Editing a minibinder against the MGC83491 protein

Target, the MGC83491 protein: MDIFSGHILLNKYGERVDPEEALQNKIVGLYFSASWCSPCRDFTPILCDFYTELVEESEPPAQFEIVFISSDKSPEEMVDYMHDMQGDWLALPFHDPYKHELKNKYKITAIPKLVIVKQNGDVITDKGRKQIRERGLSCFRTWLEVGDVFQNFTGK

Starting binder: MEKLRRKLRNLKPRFTEEQIDRIVEEYEDMRPYSKSGVALIPIDDEDNYVEVLIEEDENGNITVELRRR

In silico complex, binder last:
Amino acid sequence: MDIFSGHILLNKYGERVDPEEALQNKIVGLYFSASWCSPCRDFTPILCDFYTELVEESEPPAQFEIVFISSDKSPEEMVDYMHDMQGDWLALPFHDPYKHELKNKYKITAIPKLVIVKQNGDVITDKGRKQIRERGLSCFRTWLEVGDVFQNFTGK
Amino acid sequence: MEKLRRKLRNLKPRFTEEQIDRIVEEYEDMRPYSKSGVALIPIDDEDNYVEVLIEEDENGNITVELRRR
Repeated sequence: MDIFSGHILLNKYGERVDPEEALQNKIVGLYFSASWCSPCRDFTPILCDFYTELVEESEPPAQFEIVFISSDKSPEEMVDYMHDMQGDWLALPFHDPYKHELKNKYKITAIPKLVIVKQNGDVITDKGRKQIRERGLSCFRTWLEVGDVFQNFTGK
Repeated sequence: MEKLRRKLRNLKPRFTEEQIDRIVEEYEDMRPYSKSGVALIPIDDEDNYVEVLIEEDENGNITVELRRR
């Protein structure tokens, strides 16, 4: 059962994206964040560089997607944050109350928080932010192994 | 981090020990990289949250401030 079954995701242009197609066979980063949060604004560009290098600048592209779960206070703040600071990943719509269910499910008590999950929502690690800061790109290979997600690299 | 726990325990509304443990763990994990943190804690079953700003100055003094309420 997919973590976003019955929901719609948005890209940064506000276009609807089917989560079953977009997240199939991928490691998913659930990114809990908000534009008013100073440490979020510090981490978002780091996450953007990480994502861009894995997804846009690697061949083949990494099987990785981020879904932004906003704690912004208005849809306008959320959209501005996505446009101004975030990478080309996906988001749960501002008005979807599922964001509160996700915060409860993953016991979110602080932001920014990056929870690395399988497509079904099972946790690979709830320390994605720490692992990116400590190990950079190399942490993704560990996430693939734990998540049992197929990713073909040149030679390995 | 005993200072941070004490300050969190003294806030109103009260947080559970599990919530405090998770806030402290996240803050400690990121201390090499950041001197600030934001806790986001539900205050009721109706999806309302309190925001807690945590900051550490260059002398190691930790401040904790409630923002929403």

None of these binders was made or assayed; their structures and binding outcomes are all computed predictions.

Problem. The starting binder is the first baseline, the design to beat. How does the mutant I41R+E51L compare?

Solution. It ranks far worse. On the binder's first strand, I41 rests against target T109, while arginine finds no lasting partner. On the second strand, L51 still meets target W36 but, being uncharged, loses the salt bridge to target K73. The two effects cannot be separated.

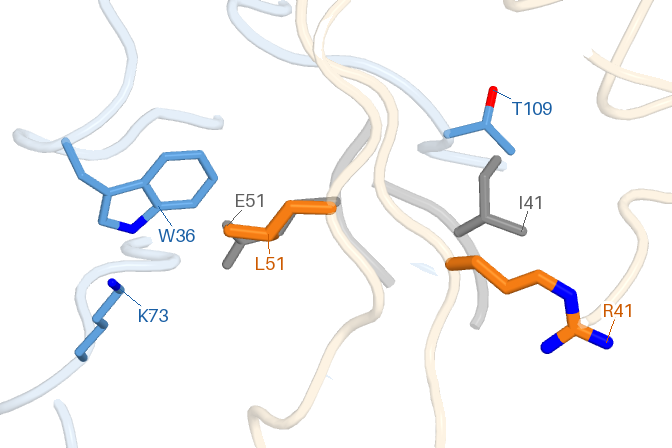
E51L+I41R near target W36, K73 and T109, with old side chains gray, new ones orange and target residues blue. In every panel, a dashed line is a polar contact in that particular model; the discussion ignores those that don't recur across predictions.

Problem. What does E25Q+G37R+L40F do?

Solution. Predicted binding is much weaker. Q25, on the binder's second helix, gives up a salt bridge to target K127, and R37, on the first strand, brings positive charge near target R129. Both plausibly suit this basic patch poorly, although binder F40 adds contact with target I111.

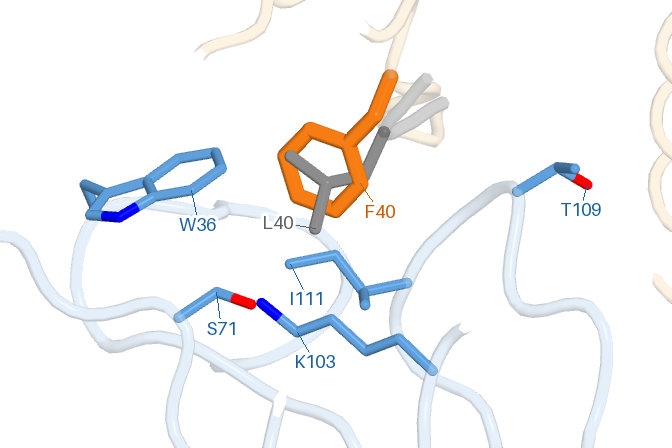
L40F among target W36, S71, K103, T109 and I111.

Problem. How does L40F+Y49K+R68M fare?

Solution. It ranks far worse, and the binder shifts. Its first strand loses the backbone hydrogen bonds to target T109 and I111, which probably hold it in register. Binder K49 moves to target W36, abandoning the tyrosine's contacts with target H100 and K103. Binder position 68 stays off the interface.

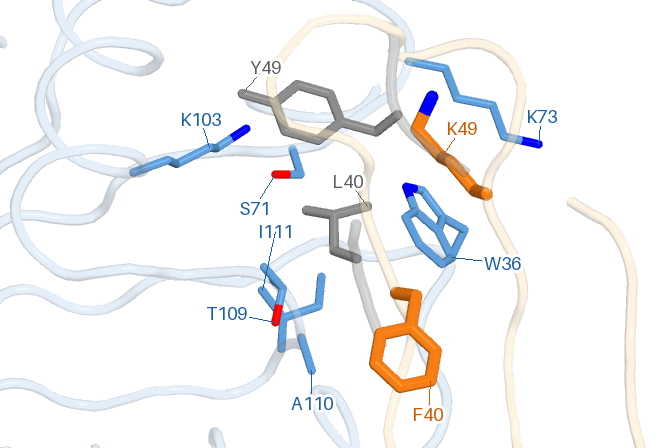
L40F+Y49K with target W36, K103, T109, A110 and I111.

Problem. Where does E26P+I41L+D47S rank?

Solution. Worse than the baseline. Binder P26 loses salt bridges to target K113 and R129, and proline may also disturb the second helix. Binder L41 lets go of target T109, and the loop residue S47 only grazes target H100.

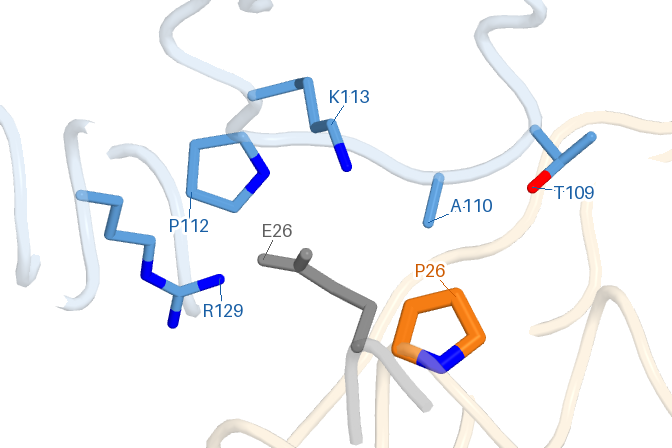
E26P beside target A110, K113 and R129.

Problem. What follows from Y33F+I41M+Y49W?

Solution. Predicted affinity is much lower. Binder F33 keeps the loop's contacts with target R133 and E134, and M41 makes a backbone hydrogen bond to target T109. The bulkier W49 leaves target H100 and K103 for W36 and S71, forfeiting a hydrogen bond, which may contribute.

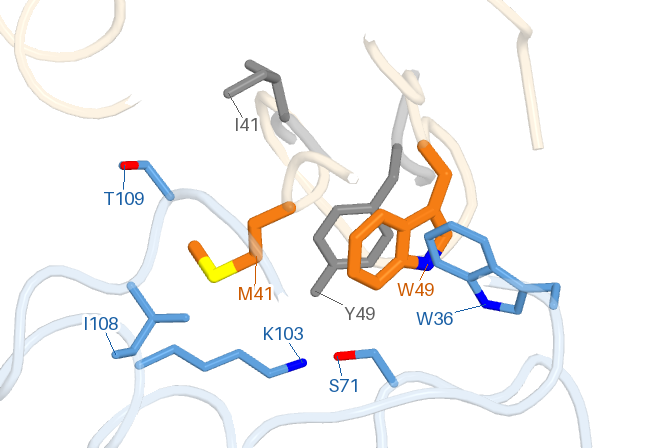
Y49W+I41M near target W36, S71, K103 and T109, with the old binder laid onto the new pose.

Problem. How does G37I+E51Q compare?

Solution. This mutant ranks far worse. Binder I37 adds bulk yet only brushes target P39, A110 and I111. Q51 stays against target W36 without the salt bridge to K73, and binder Y49 loses its hydrogen bond to target H100. Position 37 may have little room for a side chain.

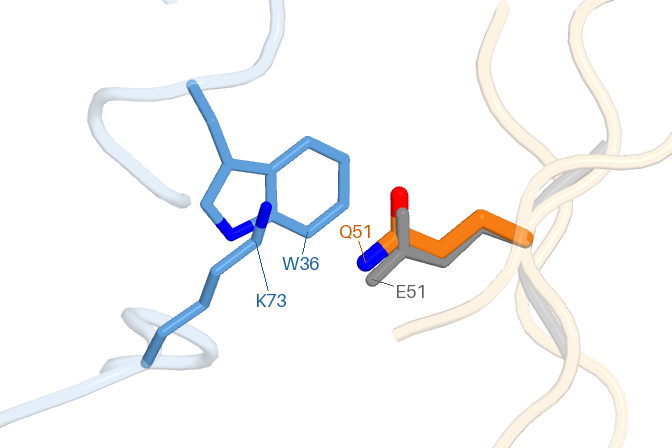
E51Q beside target W36 and K73.

Problem. What happens with E26T+D47P+E51D?

Solution. It ranks far worse. The replaced residues contact target A110, K113, R129, H100, W36 and K73, so several parts of the interface are disturbed together. The mutant cannot be placed reliably, leaving its contacts unknown.

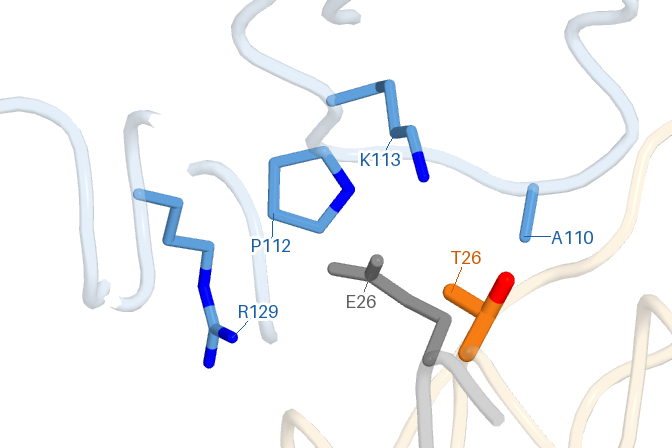
E26T with target A110, P112, K113 and R129.

Problem. What does E26D+L53F do?

Solution. Predicted binding is stronger, and this becomes the baseline. On the binder's second strand, L53 has no regular partner, whereas F53 reaches target W36, pairing aromatic rings. The shorter D26 keeps its contact with target A110 and salt bridge to K113, but not the bridge to R129. The new ring is a plausible source of the gain, though neither edit is tested alone.

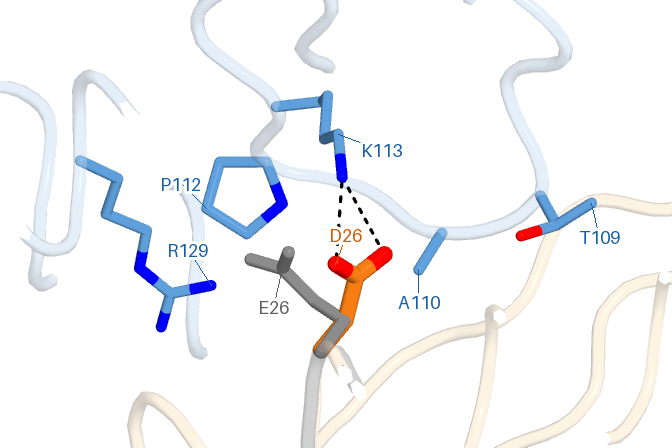
E26D near target A110, K113 and R129.

Problem. How does E18D+I23V fare?

Solution. It ranks about the same, so the baseline stays. Both edits lie on the binder's second helix. D18 loses the salt bridge to target K107, while V23 settles against target T109 as binder I41 leaves it. Gains and losses may cancel.

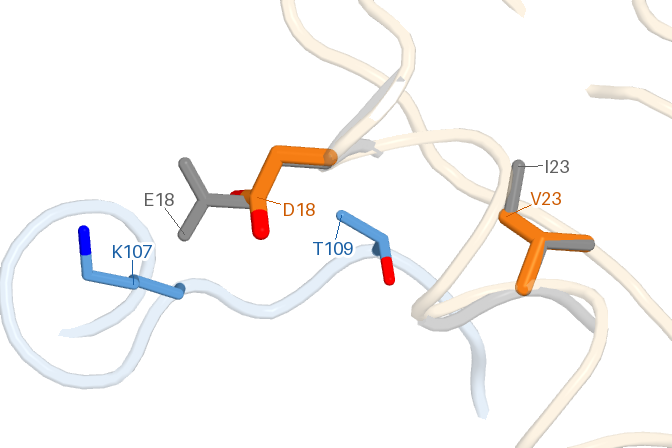
I23V+E18D with target K107 and T109.

Problem. Where does S34T+R69Q rank?

Solution. It ranks better, and both edits carry forward. Binder loop position 34 only skims target R129 before and after. At the binder's end, R69 hydrogen-bonds to the backbone of target S71 and D72, whereas Q69 merely grazes target K73. These contacts do not explain the gain.

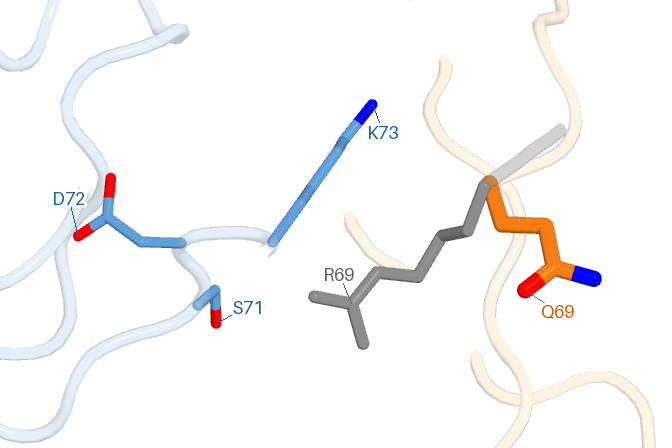
R69Q beside target S71, D72 and K73.

Problem. What follows from L40M+F53R?

Solution. Predicted affinity is far lower. Binder R53 hardly reaches target W36, where phenylalanine lay against it. M40 keeps its backbone bond and adds target S71 and I111, but binder Y49 loses hold of target H100. Giving up these aromatic contacts probably costs more than methionine supplies.

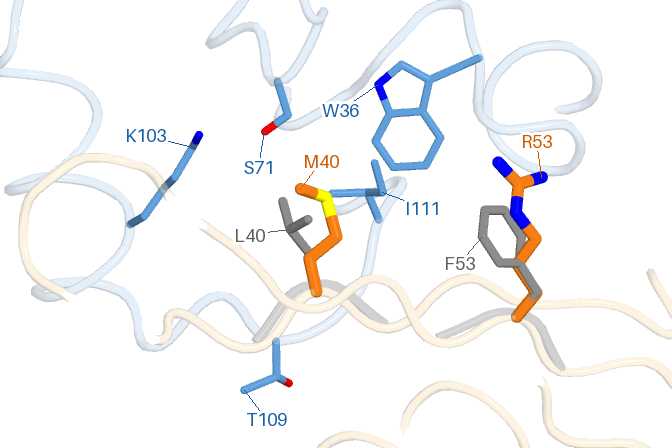
L40M+F53R among target W36, S71, T109 and I111.

Problem. How does E25N+M30F compare?

Solution. It ranks far worse, with no dependable bound arrangement. In the baseline, binder E25 pairs with target K127, and M30 lies along target R129 and K130. Asparagine lacks the charge, and a rigid ring may fit less well than flexible methionine.

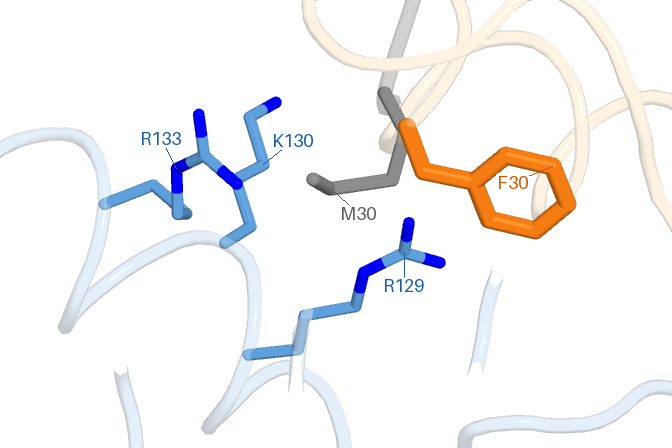
M30F with target R129, K130 and R133.

Problem. What happens with S36L+D47T+E51V?

Solution. Predicted affinity is higher, making this the baseline. Binder L36 lightly touches target S38 and P39, T47 still meets target H100, and V51 keeps target W36 while dropping the salt bridge to K73, which thus appears dispensable. Binder L40 moves from target W36 to K103, and Q69 hydrogen-bonds to the backbone of target S71. Valine generally suits strands, but no single edit can be credited.

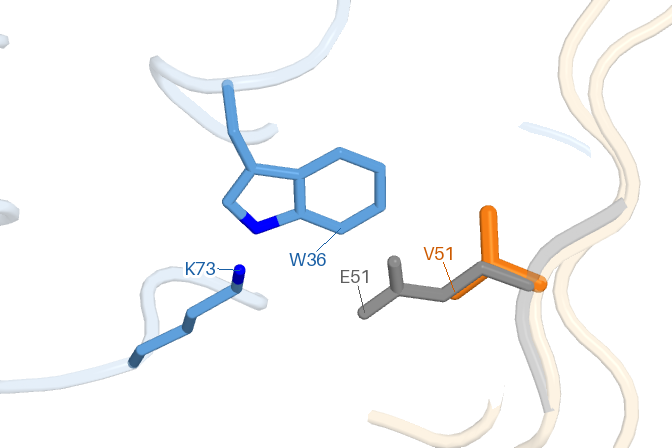
E51V beside target W36 and K73.

Problem. What does D26M+I41Q do?

Solution. Predicted binding is much weaker. Binder M26 cannot replace aspartate's salt bridge to target K113, and Q41 puts a polar group where isoleucine met target T109. Either could matter, but the mutant's placement is too uncertain to tell.

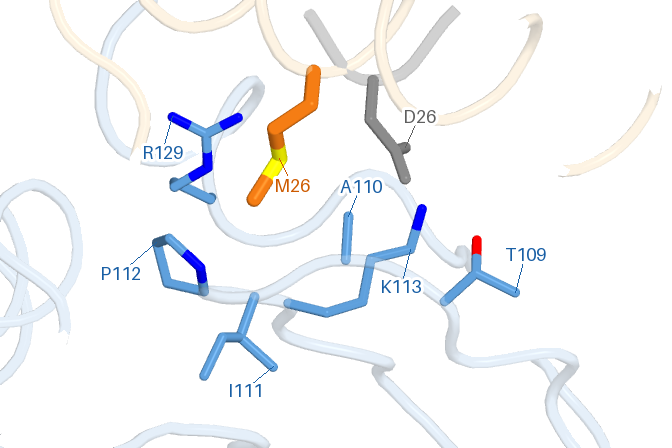
D26M near target T109, A110, K113 and R129.

Problem. How does M30E+L40P fare?

Solution. It ranks far worse, although binder E30 forms salt bridges with target R129 and R133. P40 touches target W36 and I111 but loses the backbone hydrogen bond to T109. Proline has no amide hydrogen and probably disrupts the strand pairing; losing methionine may hurt too.

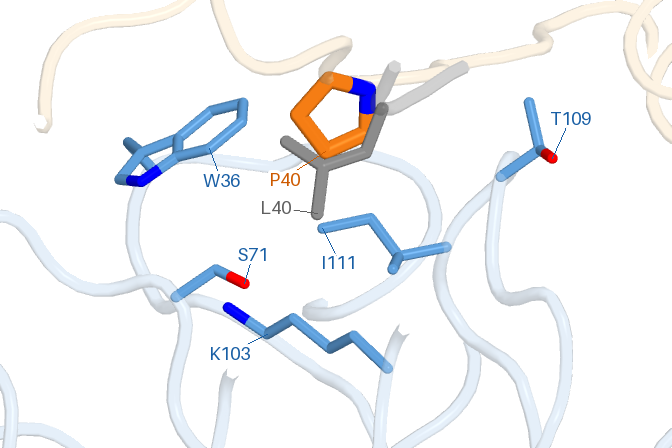
L40P among target W36, K103, T109 and I111.

Problem. Where does Q19S+D29Q rank?

Solution. It ranks worse. On the binder's second helix, S19 loses only a faint contact with target T109, but neutral Q29 loses salt bridges to target K127 and K130. Binder E25 also parts from target K127, so reduced charge pairing is the likely cause.

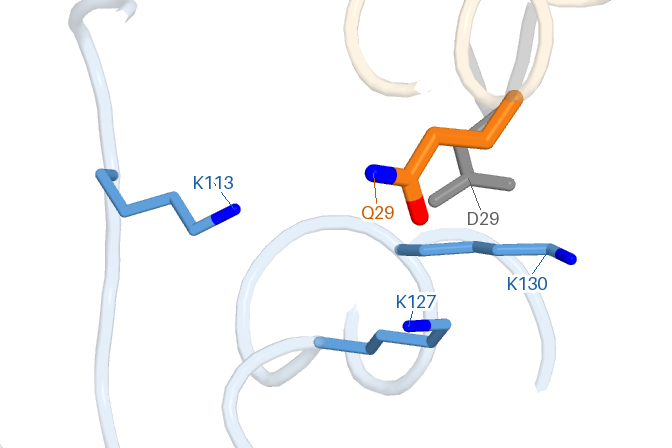
D29Q with target K113, K127 and K130.

Problem. What follows from Y33E+I41L?

Solution. Predicted affinity is much lower. Binder E33 exchanges the ring's contacts with target R133 and E134 for salt bridges to R129 and R133, while L41 scarcely reaches target T109. The added charge apparently fails to offset losing the ring, the isoleucine or both.

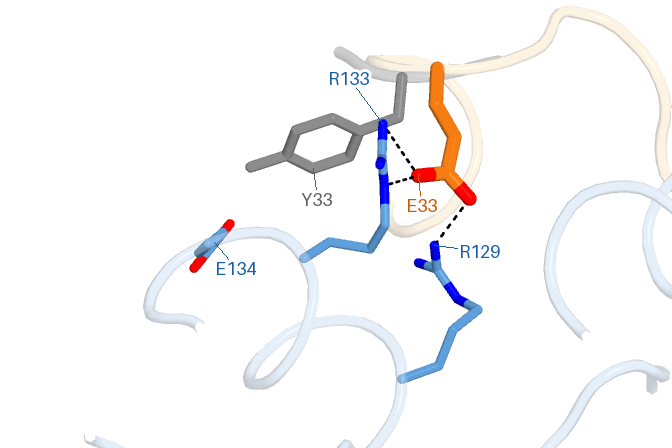
Y33E beside target R129, R133 and E134.

Problem. How does M30D+I41L compare?

Solution. This mutant ranks far worse. Binder D30 gains a salt bridge to target R129 but loses methionine's fit along R129 and K130, and L41 again slips from target T109. Close packing may matter more here than extra charge.

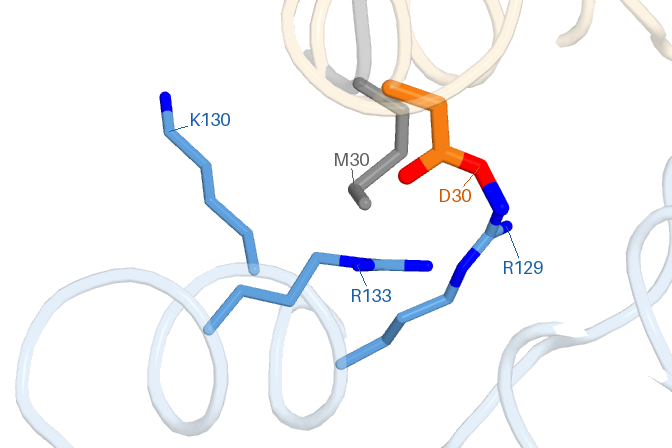
M30D near target R129, K130 and R133.

The best design overall carries E26D+S34T+S36L+D47T+E51V+L53F+R69Q. It ranks far better than the start, and its interface is predicted with confidence.

Final binder: MEKLRRKLRNLKPRFTEEQIDRIVEDYEDMRPYTKLGVALIPIDDETNYVVVFIEEDENGNITVELRRQ

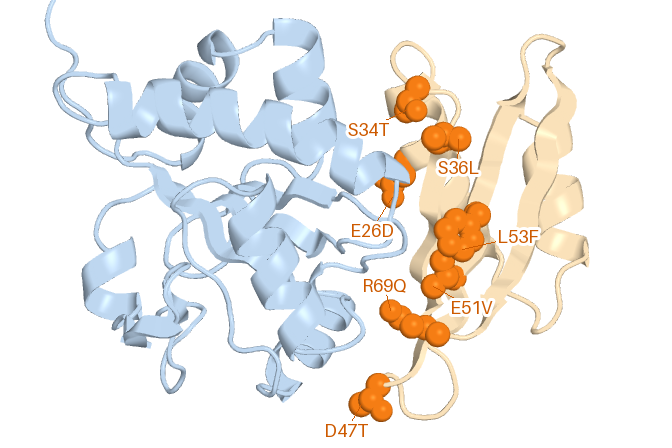
The final complex, with the target pale blue, the binder pale orange and side chains that differ from the start as orange spheres.

The predictions favor a binder whose first strand pairs with the target backbone, V38 with target I111 and L40 with target T109, with I41 alongside. Target W36 suits nonpolar neighbors, here binder V38, V51 and F53, while binder Y49 supplies a ring against target H100 and K103 and a hydrogen bond to H100. Acids at binder positions 25, 26 and 29 match target K127, K113 and K130. Beside them, binder M30 and Y33 lie along the long side chains of target R129, K130 and R133.

The predictions disfavor mutants that put acids at binder positions 30 or 33, neutralize 25, 26 or 29, add bulk at 37, or replace L40, I41 or Y49. Because the edits always come in combination, these are patterns across mutants rather than isolated effects.